# Fitting a nanobody to a helix and loop surface on PhoE

This site on PhoE, a broad specificity phosphatase from Actinomycetes, posed a problem of mixed chemistry. Hydrophobic side chains lay among charged groups and exposed backbone, so a binder had to cover the greasy parts without burying polar atoms unpaired. All structures and binding outcomes here came from computational predictions of the complex, and none was measured.

Target sequence: MELVLVRHATSTRSRVGVWGRLYDAPLVDGFEEQLAETRAALESLEKSKVYSSPLLRCLESAAFIFPQKAVRIVEEFRAYHSGFFEEKTEAFIREHNPEYMSLSYRDRFLRPYFDEESMEAQASRVERGILRVLGEGAPISVIVAHYSTINIIAHIGSLNWETDTYADGTYDVAEGAFIRKRVDPVVVLAGIRDRIGRKKSGPPACERRGGNA

Starting nanobody: QVQLQESGGGLVQAGGSLRLSCAASGRTSSLYIMGWFRQAPGKEREFVATVFRSSGATVYADFVKGRFTLSRDNAKNMVYLQMNSLKPEDTAVYYCGAQENLRELNSPEGYDYWGQGTQVTVSS

Modelled complex:
């Protein structure tokens, strides 16, 4: 099976200083130019099924790239969320949670604060979405999603929570661009099951405490 | 519940124009997407155009090629389809649809509510 992983085009984002990946901004005016090469490359893929994150920026991207195909919406492919900080201003966070603003990106990722979605939670839901894609069994599956979601999918079946890193490094997919990845559905399913089995039957190999010791 | 009512269909000569209207009533604040589909005799419903209610962004099927324009009036809960340069192959029943639960774009299976349709007939 081939996966085609598309990062949504540039969205309009109000510069009101409110944090939130759940803020459902549309694409910028002129997004068609940004998506033109991707549409030309992908619009005529035979024997493909198209899937999208439920967020508006992905829906608009997918609908533009594939106007003649059904676009299946997969909740599990949504962007990760910032928990308590959704709909908060940066000024609010600096005033009320200054310790959070001093954390590195890695610390925030390894040590989720205030109900932020952890790497484990993101991967678990993305795995559920991939089980649907694999179960539908198209030779080519196009997935329109977000930077972090694409990277989880690109490493599906080989995720390692002890290091919280990707085996082959992060794919730096530009907005409106795509990557292609061949996967073996049998290997992916086995990798997902093995990861779940380690959580149930052995010591917690990937248990992460936030950066407190 | 949401109810959809189409209007504006009729008979027109090739090259002519029609404006279809869709009035939404009931719990319309829950609607995420509204759109137009069409169905010719013996064929499946096919996607024509869609609008995202929050952004006003529109997407058109390729066969539209700039001939149709979808617009909305959220205050009146109306969606309009201006159809210009009509061709005999545009002859179909045109259905207004709406999604409350986002499942699938560009296909009838994604839509929760449908109008009863309005006939468009384009004579050659």
């Amino acid at each position: 099976m081939e996966l085609v992983l598309v990062r949504h085009a540039t969205s309009t984002r109000s510069r009101v200083g409110v944090w939130g990946r759940l803020y459902d901004a549309p694409l910028v005016d002129g997004f068609e130019e940004q998506l033109a090469e991707t549409r030309a490359a992908l619009e005529s893929l035979e024997k493909s099924k198209v899937y999208s994150s439920p967020l508006l920026r992905c829906l608009e991207s997918a609908a533009f790239i594939f106007p003649q195909k059904a676009v299946r919406i997969v909740e599990e492919f949504r962007a990760y969320h910032s928990g308590f900080f959704e709909e908060k201003t940066e000024a609010f966070i600096r005033e009320h949670n200054p310790e959070y603003m001093s954390l590195s990106y890695r610390d925030r990722f390894l040590r989720p604060y205030f109900d932020e979605e952890s790497m484990e939670a993101q991967a678990s839901r993305v795995e559920r979405g991939i089980l649907r894609v694999l179960g539908e069994g198209a030779p080519i599956s196009v997935i329109v999603a977000h930077y972090s979601t694409i990277n989880i999918i690109a490493h599906i079946g080989s995720l390692n929570w002890e290091t919280d890193t990707y085996a082959d490094g992060t794919y730096d997919v530009a907005e409106g661009a795509f990557i292609r990845k061949r996967v073996d559905p049998v290997v992916v399913l086995a990798g997902i099951r093995d990861r779940i089995g380690r959580k149930k039957s052995g010591p917690p190999a990937c248990e992460r405490r936030g950066g407190n010791a | 519940q949401v109810q959809l009512q189409e209007s504006g269909g009729g008979l027109v000569q090739a090259g002519g124009s029609l404006r279809l209207s869709c009035a939404a009533s009931g719990r319309t604040s829950s609607l995420y997407i509204m759109g137009w589909f069409r169905q010719a005799p013996g064929k499946e419903r096919e996607f024509v155009a869609t609008v995202f209610r929050s952004s006003g962004a529109t997407v058109y099927a390729d066969f539209v090629k700039g001939r149709f324009t979808l617009s909305r009036d959220n205050a009146k809960n109306m969606v309009y389809l201006q159809m210009n340069s009509l061709k005999p192959e545009d002859t179909a029943v045109y259905y207004c649809g709406a999604q409350e639960n986002l499942r699938e774009l560009n296909s009838p299976e994604g839509y929760d509510y449908w109008g009863q349709g309005t006939q468009v007939t384009v004579s050659s």

Residues are numbered sequentially along each chain, without an antibody numbering scheme. Each candidate carried one nanobody mutation and was compared with the current lead, initially the starting design.

## CDR3 along the target backbone

L105F was predicted to bind far worse. The leucine had nestled against target L59, V71 and I73 while forming a main-chain hydrogen bond with V71. With phenylalanine, the nanobody could not be placed reliably, suggesting that the ring was too bulky for this spot.

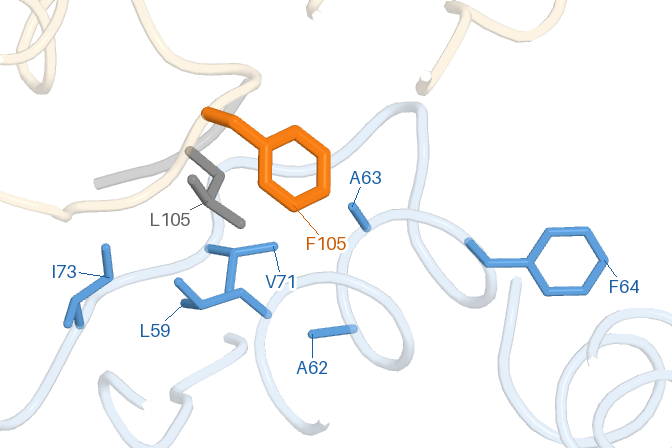
L105F overlaid on the earlier pose, with the old side chain gray, the new one orange, and target L59, A62, A63, F64, V71 and I73 blue. Only one of the repeated predictions is pictured each time, with dashes for its possible hydrogen bonds; some don't hold up in repeat predictions, and the text doesn't count them.

R103S made the starting design much less likely to bind, by the model. The arginine's contact had been a backbone hydrogen bond with target I73, and the mutant had no dependable binding orientation. Serine can form the same bond, so the contacts did not explain this result.

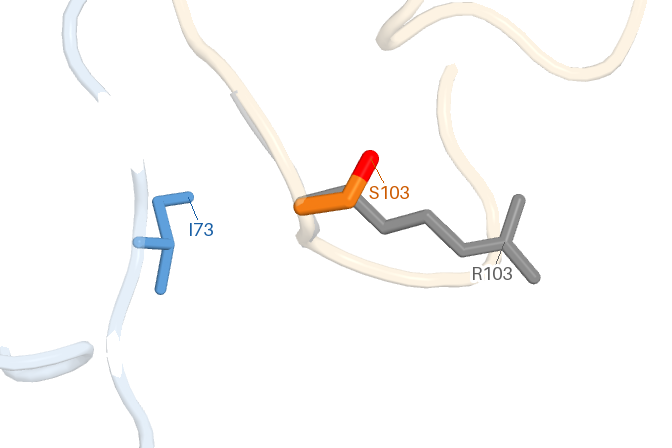
R103S beside target I73.

N106D was expected to reduce affinity sharply. Asparagine had hydrogen-bonded to the backbone of target F66 and K69, whereas aspartate gave no trustworthy complex. A likely reason is that an amide can donate hydrogen bonds to backbone carbonyls and a carboxylate cannot. The starting design remained the current lead.

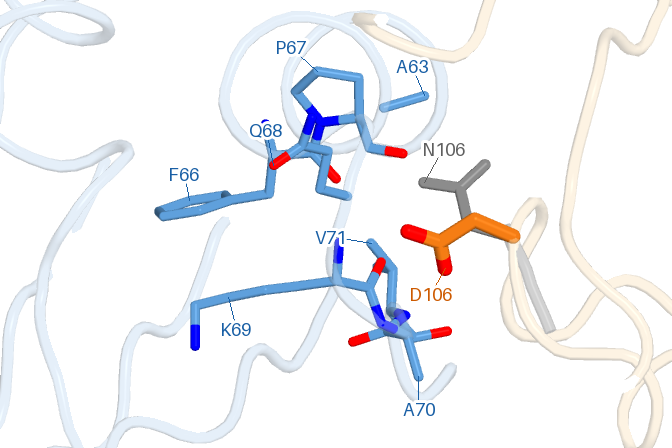
N106D superimposed on the earlier pose, near target A63 and F66 through V71.

## CDR2 around target E60

A57N was predicted to bind far better. Alanine had simply rested against target E60, while asparagine kept that contact and added a hydrogen bond to it. Nearby, nanobody V59 gained contact with target F64. Giving the acidic residue another polar partner probably drove the gain, and this candidate became the current lead.

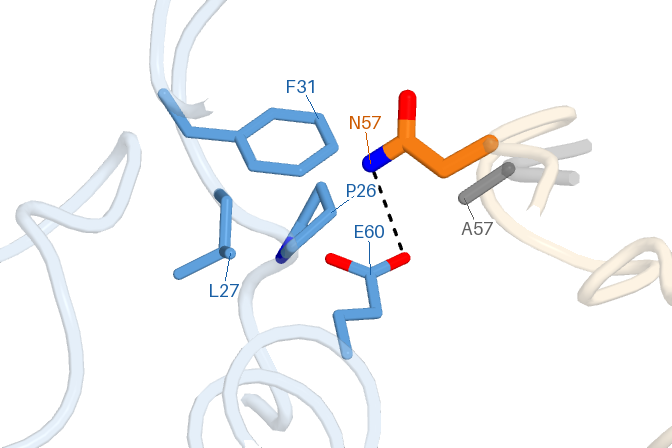
A57N among target P26, L27, F31 and E60.

S54Y was predicted to be deleterious. Serine had only grazed target L56, and the much larger tyrosine found no consistent partner. The ring apparently offered nothing to the interface, although the contacts left the penalty itself unexplained.

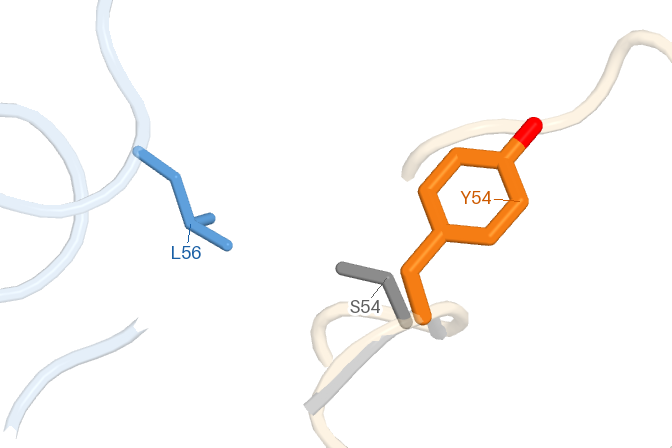
S54Y near target L56.

With N57F, the model made binding less likely. Phenylalanine lay against target F31 and E60 but gave up the hydrogen bond to E60, and nanobody V59 traded target F64 for P67. Taken with the alanine comparison, this suggested that hydrogen bonding mattered more here than hydrophobic bulk. N57 stayed.

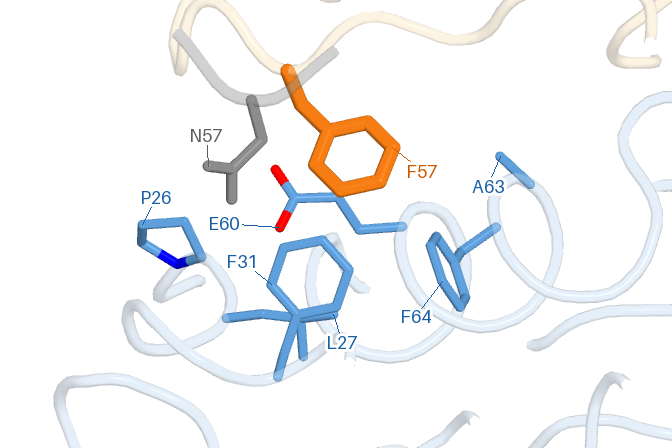
N57F with target P26, L27, F31, E60, A63 and F64.

## CDR1 near target D24

Y32R was expected to enhance affinity. The tyrosine had hydrogen-bonded to target D24 in the starting complex but had no persistent contact in the current lead. Arginine only brushed D24, so attraction between opposite charges was a plausible explanation, though no salt bridge appeared. Y32R was carried forward alongside A57N.

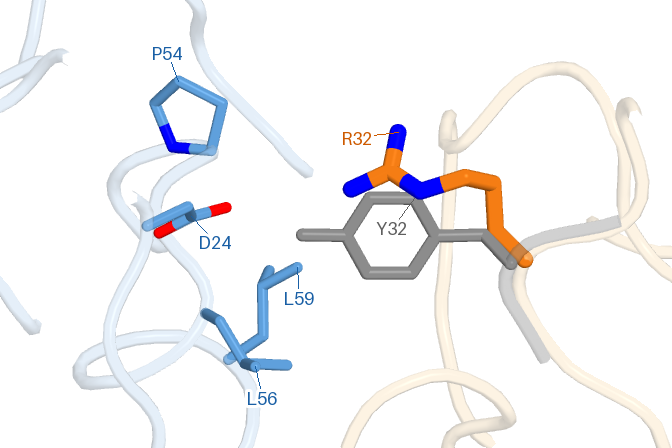
Y32R with target D24, P54, L56 and L59.

## Contacts at target I73 and A63

R103P, in CDR3, was predicted to be strongly deleterious. The backbone hydrogen bond with target I73 survived, but other contacts changed. Nanobody N106 lost its bond to the target K69 backbone, and nanobody D62 and E104 lost their packing against target Q68 and A70, respectively. New contacts formed from nanobody N106 to target P67 and from nanobody S107 to target A70. Proline's restricted backbone may have forced the loop to sit less favorably.

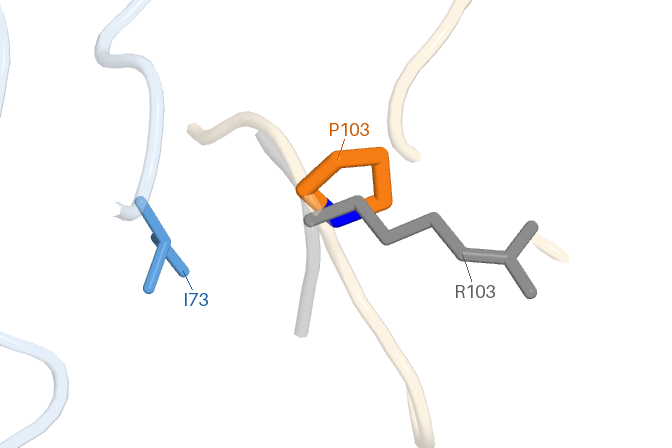
R103P next to target I73.

V59E, in CDR2, left the nanobody far less likely to bind, by the model. Valine had sat against target A63, while glutamate made only glancing contact with A63 and F64. The mutation probably both loosened the packing and placed a charge beside nonpolar surface.

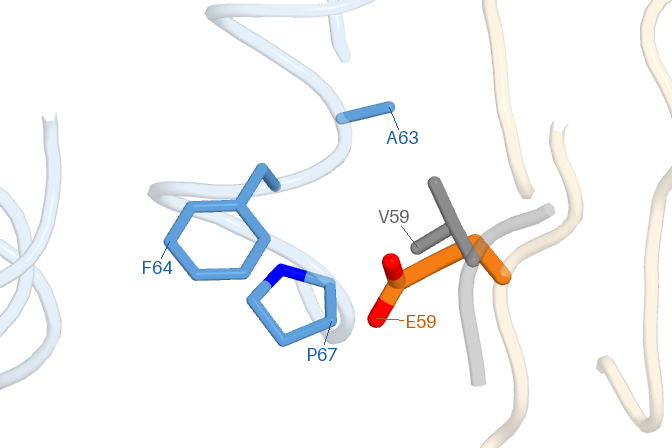
V59E facing target A63, F64 and P67.

R103S, now made on the A57N/Y32R lead, was predicted to be neutral. Serine preserved the main-chain bond that arginine had made with target I73. The same mutation had fared very poorly in the starting design, so its effect depended on the background. Perhaps better anchoring elsewhere now made the change tolerable. The current lead kept R103.

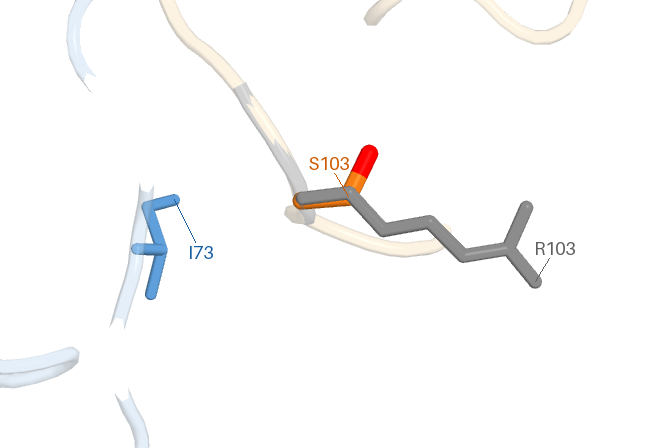
R103S shown with target I73.

R103V was expected to leave affinity about the same. Valine also maintained the backbone bond to target I73. With long charged, small polar and branched nonpolar residues faring alike, this position seemed to work mainly through its backbone in this background. The mutation was not adopted.

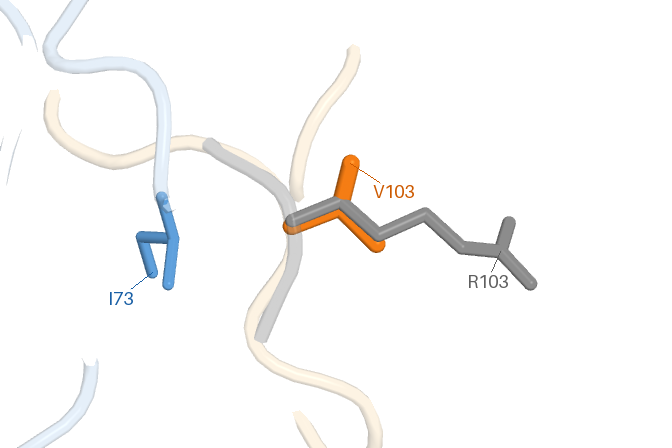
R103V alongside target I73.

## The patch around target L59 and the adjoining loop

L102R, in CDR3, was predicted to bind much worse. Leucine had made only light contact with target L59 and I73, whereas arginine formed a hydrogen bond to the target P54 backbone and a salt bridge with target E75. Those gains did not account for the outcome. One possibility is that they failed to repay the cost of stripping water from a charge beside a hydrophobic patch.

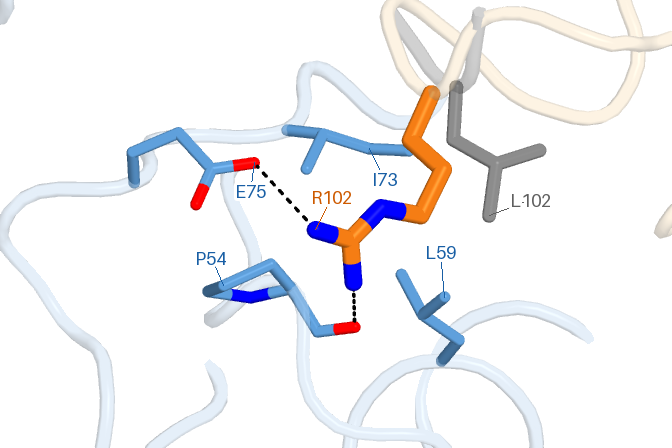
L102R among target P54, L59, I73 and E75.

A large drop in affinity was expected for F52L, in CDR2. Phenylalanine had spanned target L56, L59, E60 and A63, but leucine reached only L59, and the nanobody shifted. Nanobody S55 and N57 both lost their hydrogen bonds to target E60, and S55 came away from target P26. In the new orientation, nanobody R32 paired with target E75, while N57 met target L56 and hydrogen-bonded to the target D24 backbone. The phenyl ring therefore seemed to hold the surrounding polar contacts in register.

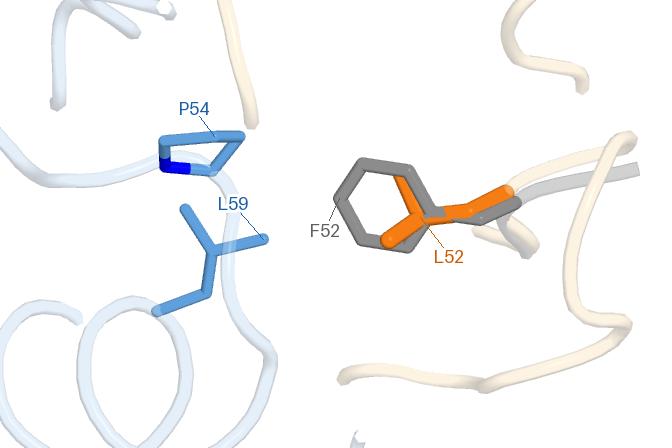
F52L near target P54 and L59, with the old nanobody overlaid on the new pose.

E104A, in CDR3, was less likely to bind, by the model. Glutamate had leaned on target A70, while alanine merely skimmed target V71 and I73. Nanobody F47 and S107 picked up contacts with target P67 and A70, respectively, but nanobody N106 lost its bond to the target K69 backbone. Since E104 had made no salt bridge, its value may have lain in having the length to help seat the loop.

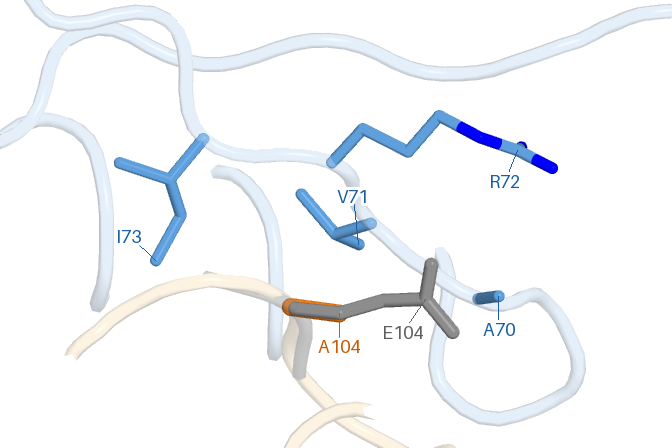
E104A beside target A70, V71, R72 and I73.

For F52H, the predicted effect was severely deleterious. In place of phenylalanine's broad contact with target L56, L59, E60 and A63, no reliable binding arrangement emerged. Histidine is aromatic but smaller and more polar. Together with the leucine result, this implied that neither aromaticity nor hydrophobicity alone was enough.

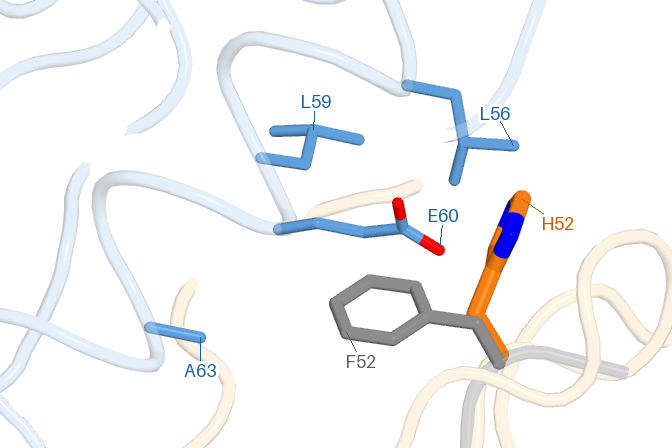
F52H placed on the earlier pose, with target L56, L59, E60 and A63.

L102F was predicted to bind worse. Phenylalanine pressed against target L59, which leucine had scarcely reached, but nanobody L105 lost contact with target I73. Nanobody N106 swapped its bond to the target K69 backbone for one to the A63 backbone and touched target P67, while nanobody S107 met target A70. The local gain appeared to come at the expense of the rest of CDR3, and L102 was retained.

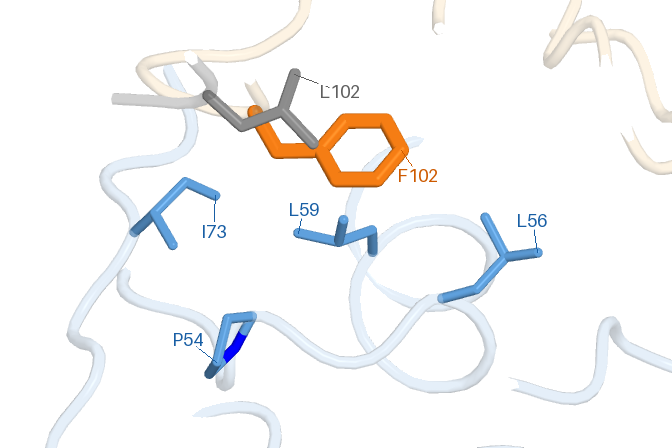
L102F with target P54, L56, L59 and I73.

## The interface as a whole

The best design overall was A57N/Y32R. It had a confidently modelled interface and was predicted to bind far better than the starting nanobody.

Final nanobody: QVQLQESGGGLVQAGGSLRLSCAASGRTSSLRIMGWFRQAPGKEREFVATVFRSSGNTVYADFVKGRFTLSRDNAKNMVYLQMNSLKPEDTAVYYCGAQENLRELNSPEGYDYWGQGTQVTVSS

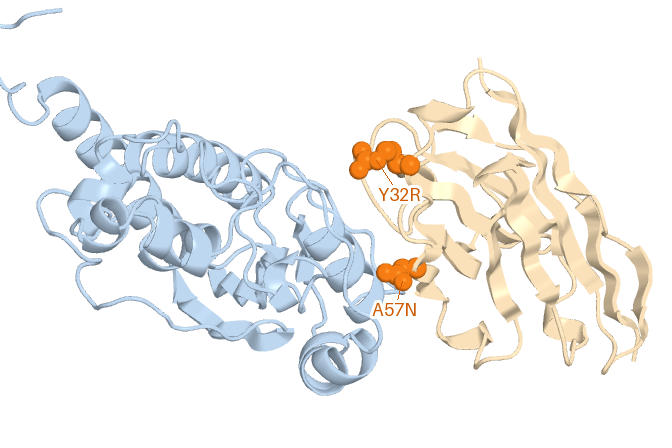
The final complex, with the target pale blue, the nanobody pale orange, and the side chains changed by Y32R and A57N as orange spheres.

In CDR2, the predictions favored a large nonpolar ring at position 52 over target L56, L59, E60 and A63, a hydrogen-bonding amide at 57 facing target E60, and a compact hydrophobic residue at 59 against target A63. In CDR1, they preferred arginine to tyrosine at 32, near the acidic target D24. Nanobody S55 also hydrogen-bonded to target E60, and framework D62 formed a salt bridge with target R39, but neither position was varied.

In CDR3, the predictions favored keeping the original fit: backbone hydrogen bonds from positions 103 and 105 to target I73 and V71, leucines at 102 and 105, glutamate over alanine at 104, and a neutral amide at 106 for the target F66 and K69 backbone. Position 103 accepted serine or valine in the A57N/Y32R background. The changes to avoid, by these predictions, were proline at 103, new charges at 59, 102 or 106, aromatic bulk at 54, 57, 102 or 105, and a smaller or more polar replacement for F52.